Interviewer: What stands out at this site on the target, a chorismate--pyruvate lyase family protein from Pseudomonas?

Designer: A tryptophan, on a helix near the end of the chain. The structures are computed, and every verdict on binding is a prediction from a modeled interface, never a measurement.

Interviewer: The target sequence is: MPAEFFETSTPLWLEQNDTTVHRGARDWLFDEGSLTRRLTELAGGQFSIDVLEEGFEILRPDECEVLQLDAGATGWVREVMLCGAGTPWVFARTVTARHVVENAGLALQSLGRRSLGDLLFDDEAFVRRPIEICQYPAQWLPEGQQTEGLWARRSRFDRDDTHVLVAEVFLTGFWGALMFPPAKP

The starting minibinder, 64 residues long, is: MLSEEERKFLEFAEQFGFFDDPEVQQLMEEFLEKYREERRASGGKIDSRELFLRLFAEFLRKLR

Here is the predicted structure of the unmutated complex.
């Protein structure tokens, strides 16, 4: 593993009772409802999803730990940008073990521009573990979005022995849109 | 007189509880003063919404 990965600030993921996040941010970070539906409403019909990356990658140590995988495990990674009126609002990273993709009925390759988090939310067989938050390392963000101090949340979704981890990073454009939402068509 | 940007930010600040924390209040006042200074110094050459959002992003980075 690259030395810089171990030498950078590793975030501490905290549950709601362990954080001092301000009330308005807390409302968004710990909302167990459909983030995609809330964002679509905020965008006034101008919501879009850009797929940034899909494929098998070596997972980060924190992802392996949460997914109960050996360090250095390969997993399926999907990264998307959730956008309002063309502005990046939320960077989303979804990861799961290789064997989940190969053996499970999840149609990951057919997702296209759909939200995986929303798919998991609507599938009643998945149980959501408590949301955790951190300030996301800027180097984990895609180029052009590498700002320090951004709030991220993650949840592990469980169905039997299947674990899927979803992380969502709320970008500065999102917080700006709360003050100045896109006009409705 | 408050601009539309400042009014919307104060509504946001109320919703987020920024008035409950003296350290955050100080950061808010610094942010708003910087916005007013740069808006005046620009002489209208910079879009006010764009300037406000750029400085708001700086404010968010200081907010912990």
């Amino acid at each position: 593993m690259p030395a810089e990965f171990f030498e950078t600030s590793t975030p501490l993921w905290l549950e709601q009772n362990d954080t001092t996040v301000h009330r308005g941010a807390r409302d968004w970070l710990f909302d167990e409802g459909s983030l995609t539906r809330r964002l679509t409403e905020l965008a006034g019909g101008q919501f879009s999803i850009d797929v940034l990356e899909e494929g098998f990658e070596i997972l980060r140590p924190d992802e392996c730990e949460v997914l109960q995988l050996d360090a250095g495990a390969t997993g399926w990674v999907r990264e998307v940008m959730l956008c309002g009126a063309g502005t990046p609002w939320v960077f989303a990273r979804t990861v799961t073990a290789r064997h989940v993709v190969e053996n499970a009925g999840l149609a990951l390759q057919s997702l296209g521009r759909r939200s995986l988090g929303d798919l998991l939310f609507d599938d009643e067989a998945f149980v959501r573990r408590p949301i955790e938050i951190c300030q996301y390392p800027a180097q984990w963000l895609p180029e052009g979005q590498q700002t320090e101090g951004l709030w991220a949340r993650r949840s592990r979704f469980d169905r039997d022995d299947t674990h899927v981890l979803v992380a969502e990073v709320f970008l500065t454009g999102f917080w700006g849109a709360l003050m100045f939402p896109p006009a409705k068509p | 007189m408050l601009s539309e940007e400042e009014r919307k930010f104060l509504e946001f600040a109320e919703q987020f509880g920024f008035f409950d924390d003296p350290e955050v209040q100080q950061l808010m006042e610094e942010f708003l003063e910087k916005y007013r200074e740069e808006r005046r110094a620009s002489g209208g050459k910079i879009d006010s919404r764009e300037l406000f959002l750029r400085l708001f992003a700086e404010f968010l980075r200081k907010l912990r």

How do they meet?

Designer: The binder's first and third helices cover that tryptophan, W175, and its greasy neighbors L178, M179 and F180. The site also includes the target's H22 to A25 and a more polar edge between Q135 and W151. Residues in those stretches, or beyond them in sequence from W151, are the target's, while substitutions are always the binder's.

Interviewer: What does R64N do?

Designer: It is predicted to be advantageous and becomes the running best. At the binder's tip, arginine only grazes Q135 and G149. Asparagine nestles against G149 and hydrogen-bonds to that residue's backbone and to W151, while its own backbone bonds to Q135. A short amide seems well matched to this polar edge.

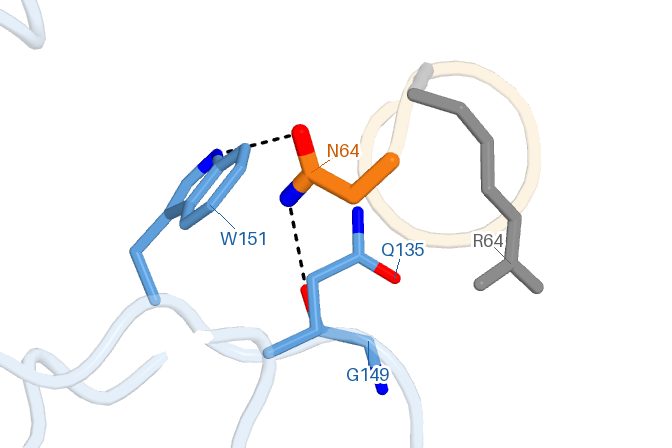
R64N beside target Q135, G149 and W151, with the old side chain gray, the new one orange and target residues blue. Dashes in these pictures mark polar contacts in a single prediction; the text goes by what most predictions agree on, which may be fewer bonds.

Interviewer: And R49T+F52I+L63Y?

Designer: Predicted affinity is far lower. In the third helix, R49 rests on F180, F52 on M179 and F180, and L63 on H22. The variant has no reliable placement, so its contacts are unknown. Losing the ring at 52 may hurt, but the substitutions can't be separated.

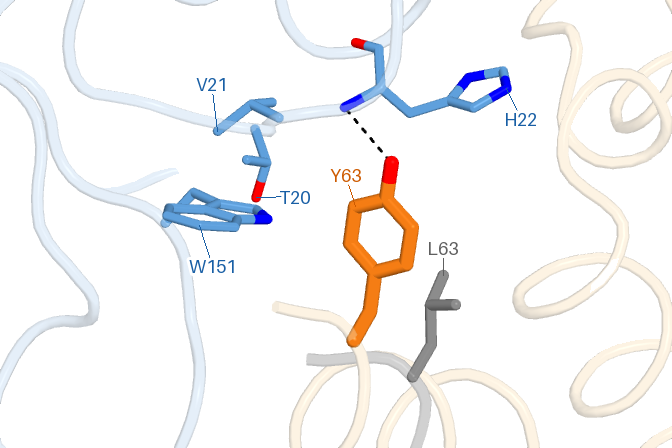
L63Y near target T20, V21, H22 and W151.

Interviewer: What about R49Q alone?

Designer: It is predicted to bind worse, so arginine stays. Both side chains lie against F180, so the contacts don't explain the drop. Arginine's flat, charged end may suit an aromatic ring better.

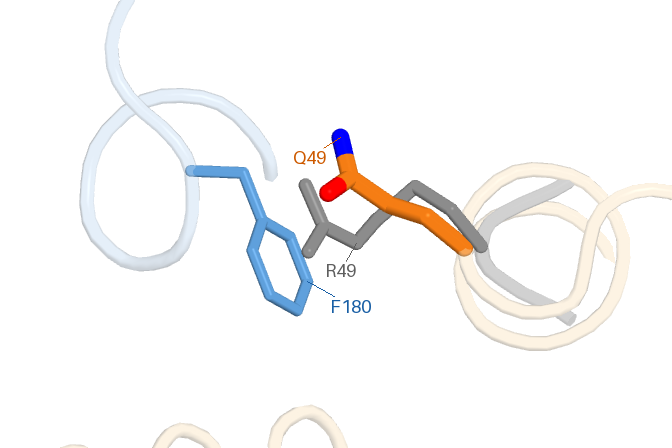
R49Q beside target F180.

Interviewer: The next step is F9Y+L60F+N64S.

Designer: That is predicted to be very damaging, with no dependable pose. In the running best, the first helix sets F9 on M179, the third sets L60 on W175, and N64 bonds to the polar edge. Added bulk on the greasy patch or serine's shorter reach could be responsible.

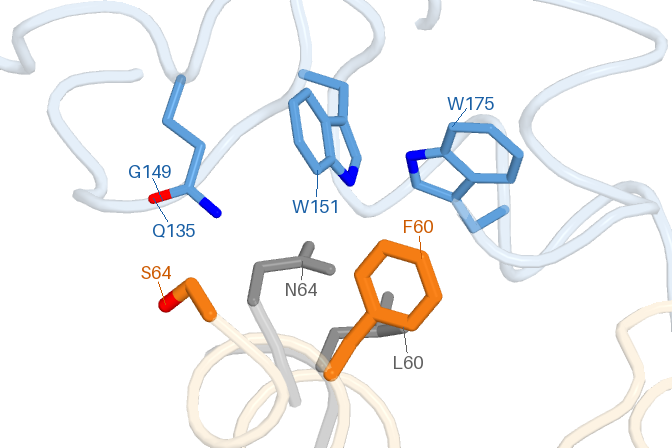
N64S and L60F laid onto the earlier pose, with target Q135, G149, W151 and W175.

Interviewer: How does K8H+Q15N+F16M fare?

Designer: Predicted affinity is higher, and this first-helix trio joins the running best. Histidine keeps lysine's contact with F180, and position 15 still only brushes R23 and G24. M16 gives up phenylalanine's contacts with H22 and L178 but keeps G24, A25 and W175, and its backbone now bonds to G24 as well as R23. The binder's A57 leaves T172. Flexible methionine may let the backbones settle together, though no substitution can take sole credit.

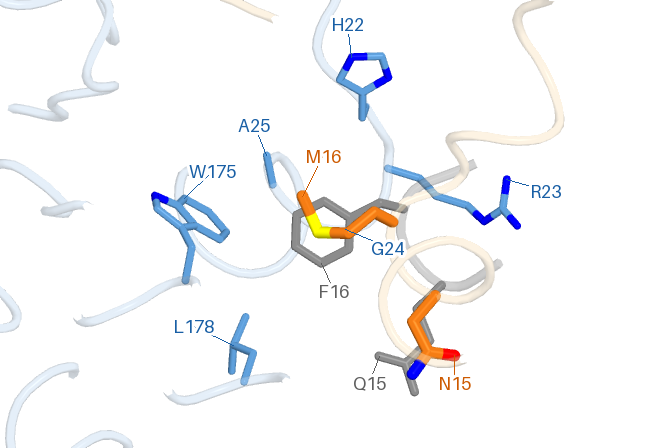
F16M and Q15N with target H22, R23, G24, A25, W175 and L178.

Interviewer: What happens with F9Q?

Designer: It is predicted to bind far worse. F9 lies against M179, and with glutamine the binder can't be placed with any certainty. A polar amide is probably a poor replacement for a ring on methionine's greasy side chain.

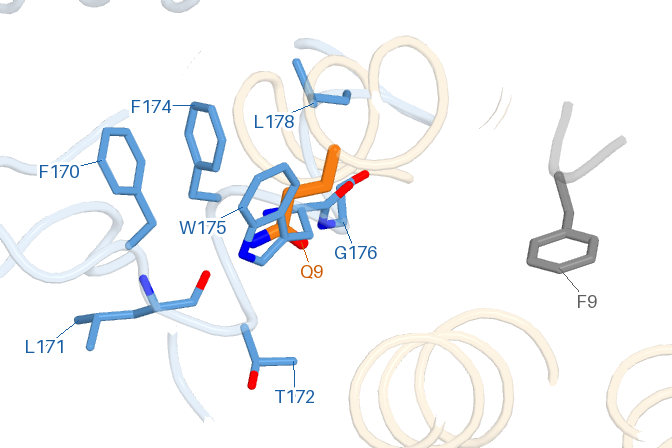
F9Q laid onto the earlier pose, with target F170, L171, T172, F174, W175, G176 and L178.

Interviewer: And F12Y?

Designer: Predicted affinity falls sharply. Tyrosine touches L178 and M179 from the first helix just as phenylalanine does, while N64 shifts its packing from G149 to W151. Those contacts hardly explain the loss. The added hydroxyl may be costly to bury in nonpolar surroundings.

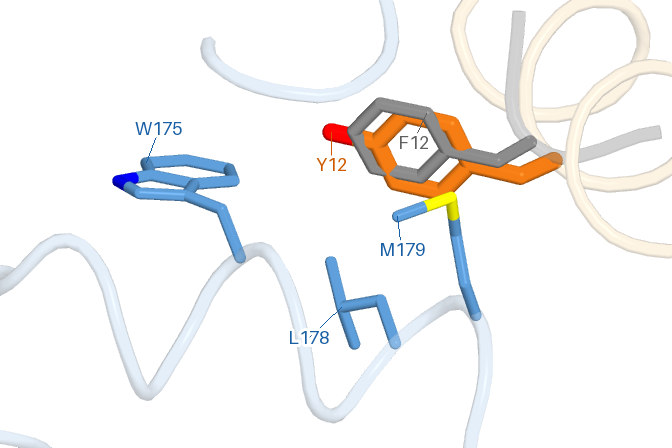
F12Y with target W175, L178 and M179.

Interviewer: What of H8P+M16F+N64R?

Designer: The combination is predicted to be highly damaging. P8 still touches F180, but proline tends to disrupt a helix. F16 regains L178 and loses the backbone bonds to R23 and G24. R64 packs against Q135 and G149 and keeps the bond to G149, but drops the one to Q135. The binder's F56 also leaves G176. Any of these could contribute.

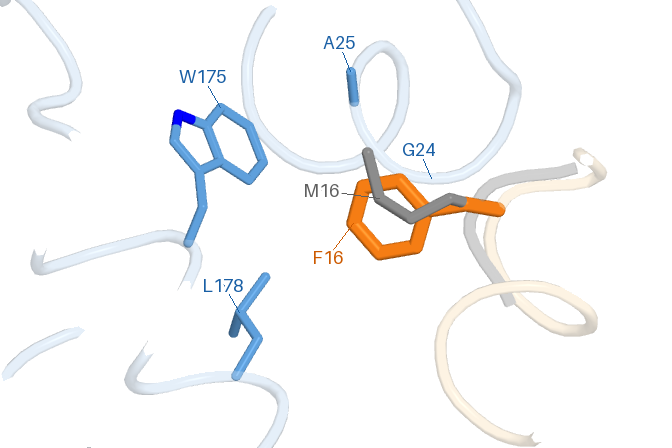
M16F with target G24, A25, W175 and L178.

Interviewer: Then R49Q+F52M+N64Q?

Designer: It is predicted to be tolerated, with about the same affinity, and the running best stands. Q49 stays on F180, and M52 covers M179 and F180 as phenylalanine does. Q64 touches G149 but loses asparagine's hydrogen bonds. Elsewhere in the binder, L53 gains G176 and L63 leaves H22. Methionine looks like a workable substitute at 52, although gains and losses may be cancelling.

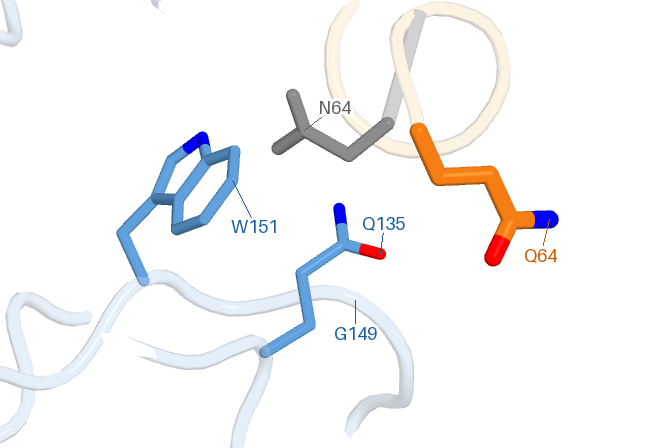
N64Q with target Q135, G149 and W151.

Interviewer: Where does F9H+R49Q+F56Y land?

Designer: It is predicted to bind much worse, and no convincing pose emerges. Besides altering the contact with F180, it adds polarity to F9, on M179, and to F56, which spans W175, G176 and M179 from the third helix. I suspect the polar rings, but neither is isolated.

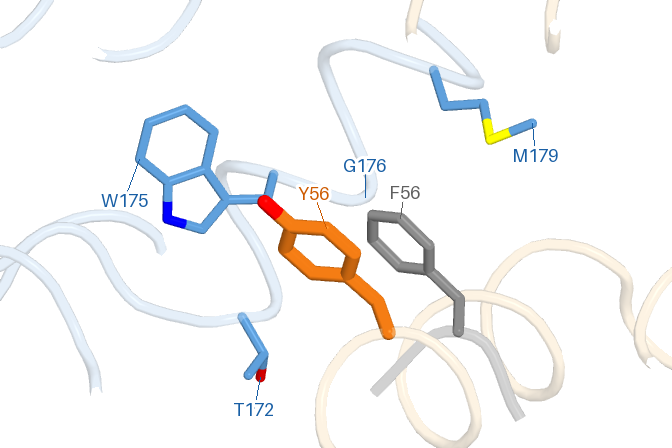
F56Y with target T172, W175, G176 and M179.

Interviewer: Take M16A+R49I+L60M.

Designer: Predicted affinity is much lower, and the binder's position is uncertain. Alanine could hardly fill M16's space against G24, A25 and W175. R49 on F180 and L60 on T172 and W175 change too, so the cause is unresolved.

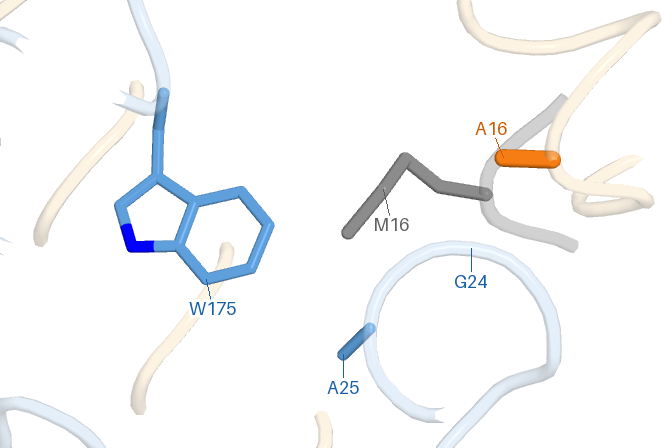
M16A with target G24, A25 and W175.

Interviewer: What about G17L+F56N+L60A?

Designer: This step is predicted to be severely damaging, with no trustworthy pose. G17 sits in a loop, skimming R23, where glycine may ease the turn. Shrinking both F56 and L60 would remove much of the nonpolar cover over W175, a plausible cost.

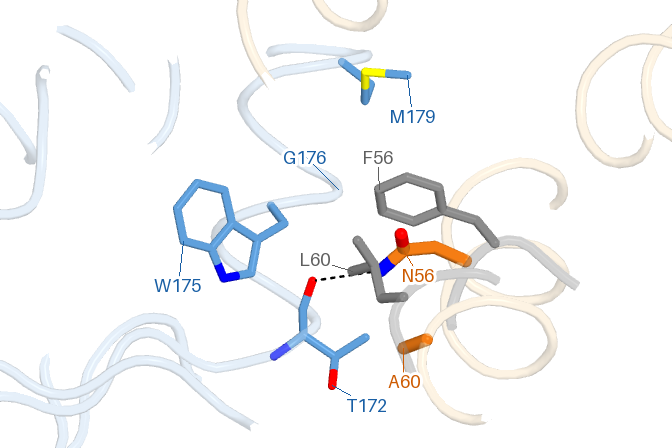
F56N and L60A with target T172, W175, G176 and M179.

Interviewer: And R49Y+R61S+L63V?

Designer: The variant is predicted to bind far worse. Y49 still meets F180, but the end of the third helix loosens. S61 trades arginine's contact with T147 for a faint touch on E148, V63 scarcely reaches H22, and N64 stops packing against G149. That loosening may explain the loss, without identifying a culprit.

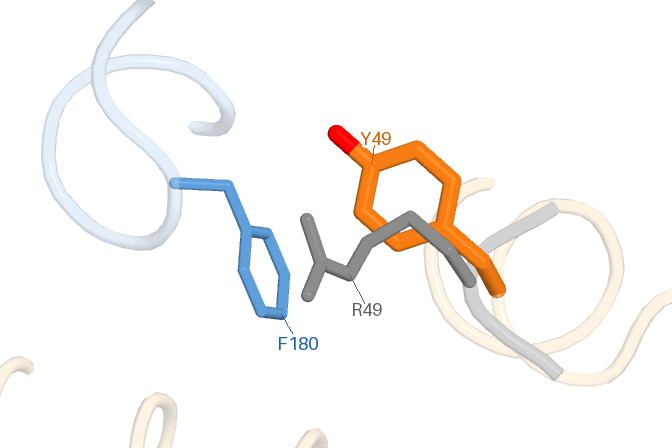
R49Y beside target F180.

Interviewer: How about E5L+R49W+L60F?

Designer: Predicted affinity drops steeply, and the pose is unreliable. E5, in the first helix, and R49 both flank F180, while L60 lies on T172 and W175. The larger rings may crowd these spots, so greasier is not automatically better.

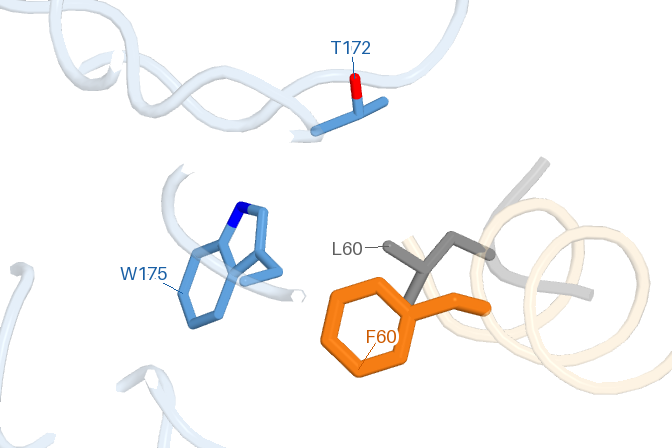
L60F with target T172 and W175.

Interviewer: What does F12M do?

Designer: It is predicted to be very damaging. The running best has F12 against L178 and M179, and the methionine variant finds no settled pose. Considering tyrosine too, this spot seems to need both a flat ring and a nonpolar tip.

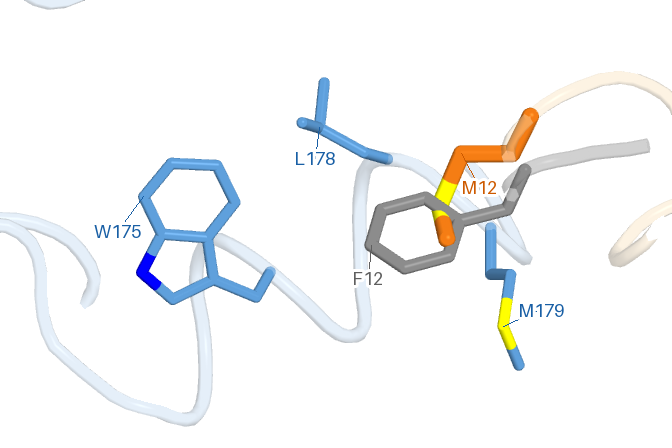
F12M with target W175, L178 and M179.

Interviewer: And E14K+F18L+F52Y?

Designer: It is predicted to bind much worse, without a credible placement. E14, in the first helix, bonds through its backbone to R23, and lysine would put like charges close together. The loop residue F18 loses the ring that lies on H22, and F52 gains a hydroxyl near M179 and F180. Each is a possible cause.

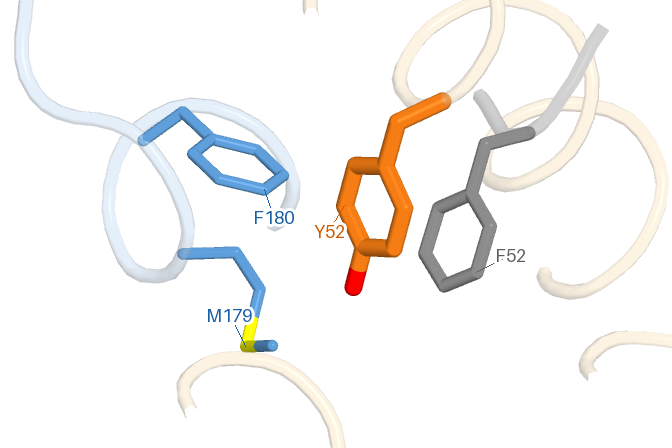
F52Y with target M179 and F180.

Interviewer: What comes of R49Q+R61P+L63V?

Designer: It is predicted to be advantageous and becomes the running best. Q49 keeps F180, P61 rests on G149 where arginine met T147, and V63 swaps leucine's packing on H22 for a hydrogen bond from its backbone. Elsewhere, E14 gains a salt bridge with R23, L53 reaches G176 and A57 regains T172, while N64 stops packing against G149. Proline may reshape the helix end and reseat the binder. Since R49Q alone is predicted to hurt and L63V also appears in a poor variant, context seems important.

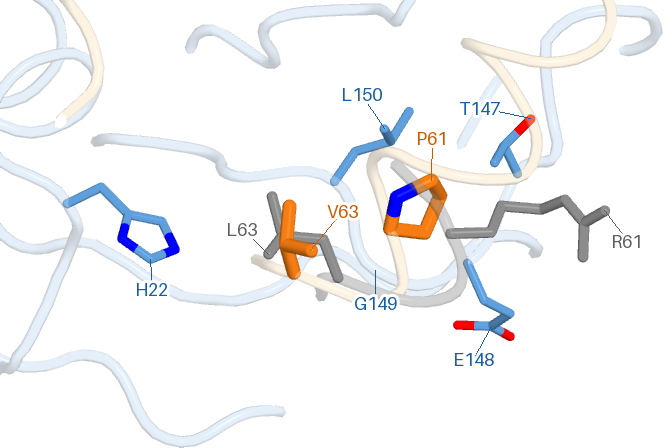
R61P and L63V with target H22, T147, E148, G149 and L150.

Interviewer: Which design is best overall?

Designer: That one, carrying K8H+Q15N+F16M+R49Q+R61P+L63V+R64N. It has a confidently modeled interface and is predicted to bind far better than the start.

Its sequence is: MLSEEERHFLEFAENMGFFDDPEVQQLMEEFLEKYREERRASGGKIDSQELFLRLFAEFLPKVN

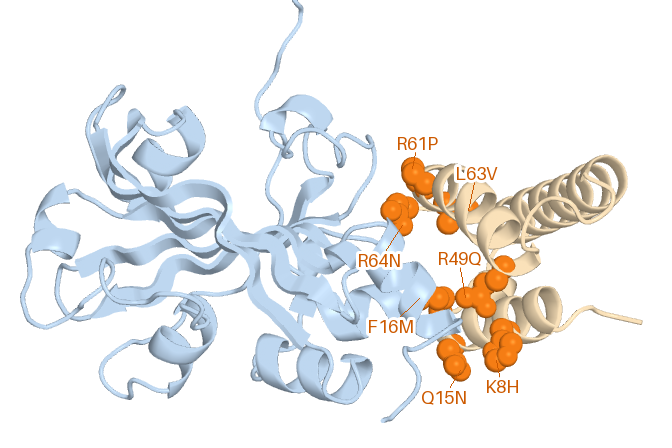
The final complex, target pale blue and binder pale orange, with side chains that differ from the start as orange spheres.

Interviewer: So what does this target want from a binder?

Designer: The predictions favor a nonpolar core over the target's W175 to F180. The clearest cases are the binder's F9 and F12, where single substitutions are predicted to cost heavily. F52, L53, F56 and L60 complete the core, on less direct evidence, and methionine may serve at 52.

Around it, they favor the binder's acidic E14 and D20 beside the target's R23, M16 with its backbone paired to R23 and G24, and a short amide at 64 bonding to Q135, G149 and W151. H8, Q49, P61 and V63 are supported only in combination. The predictions argue against polar groups in the core, stripping the cover from W175 and, more tentatively, larger rings at 49 or 60.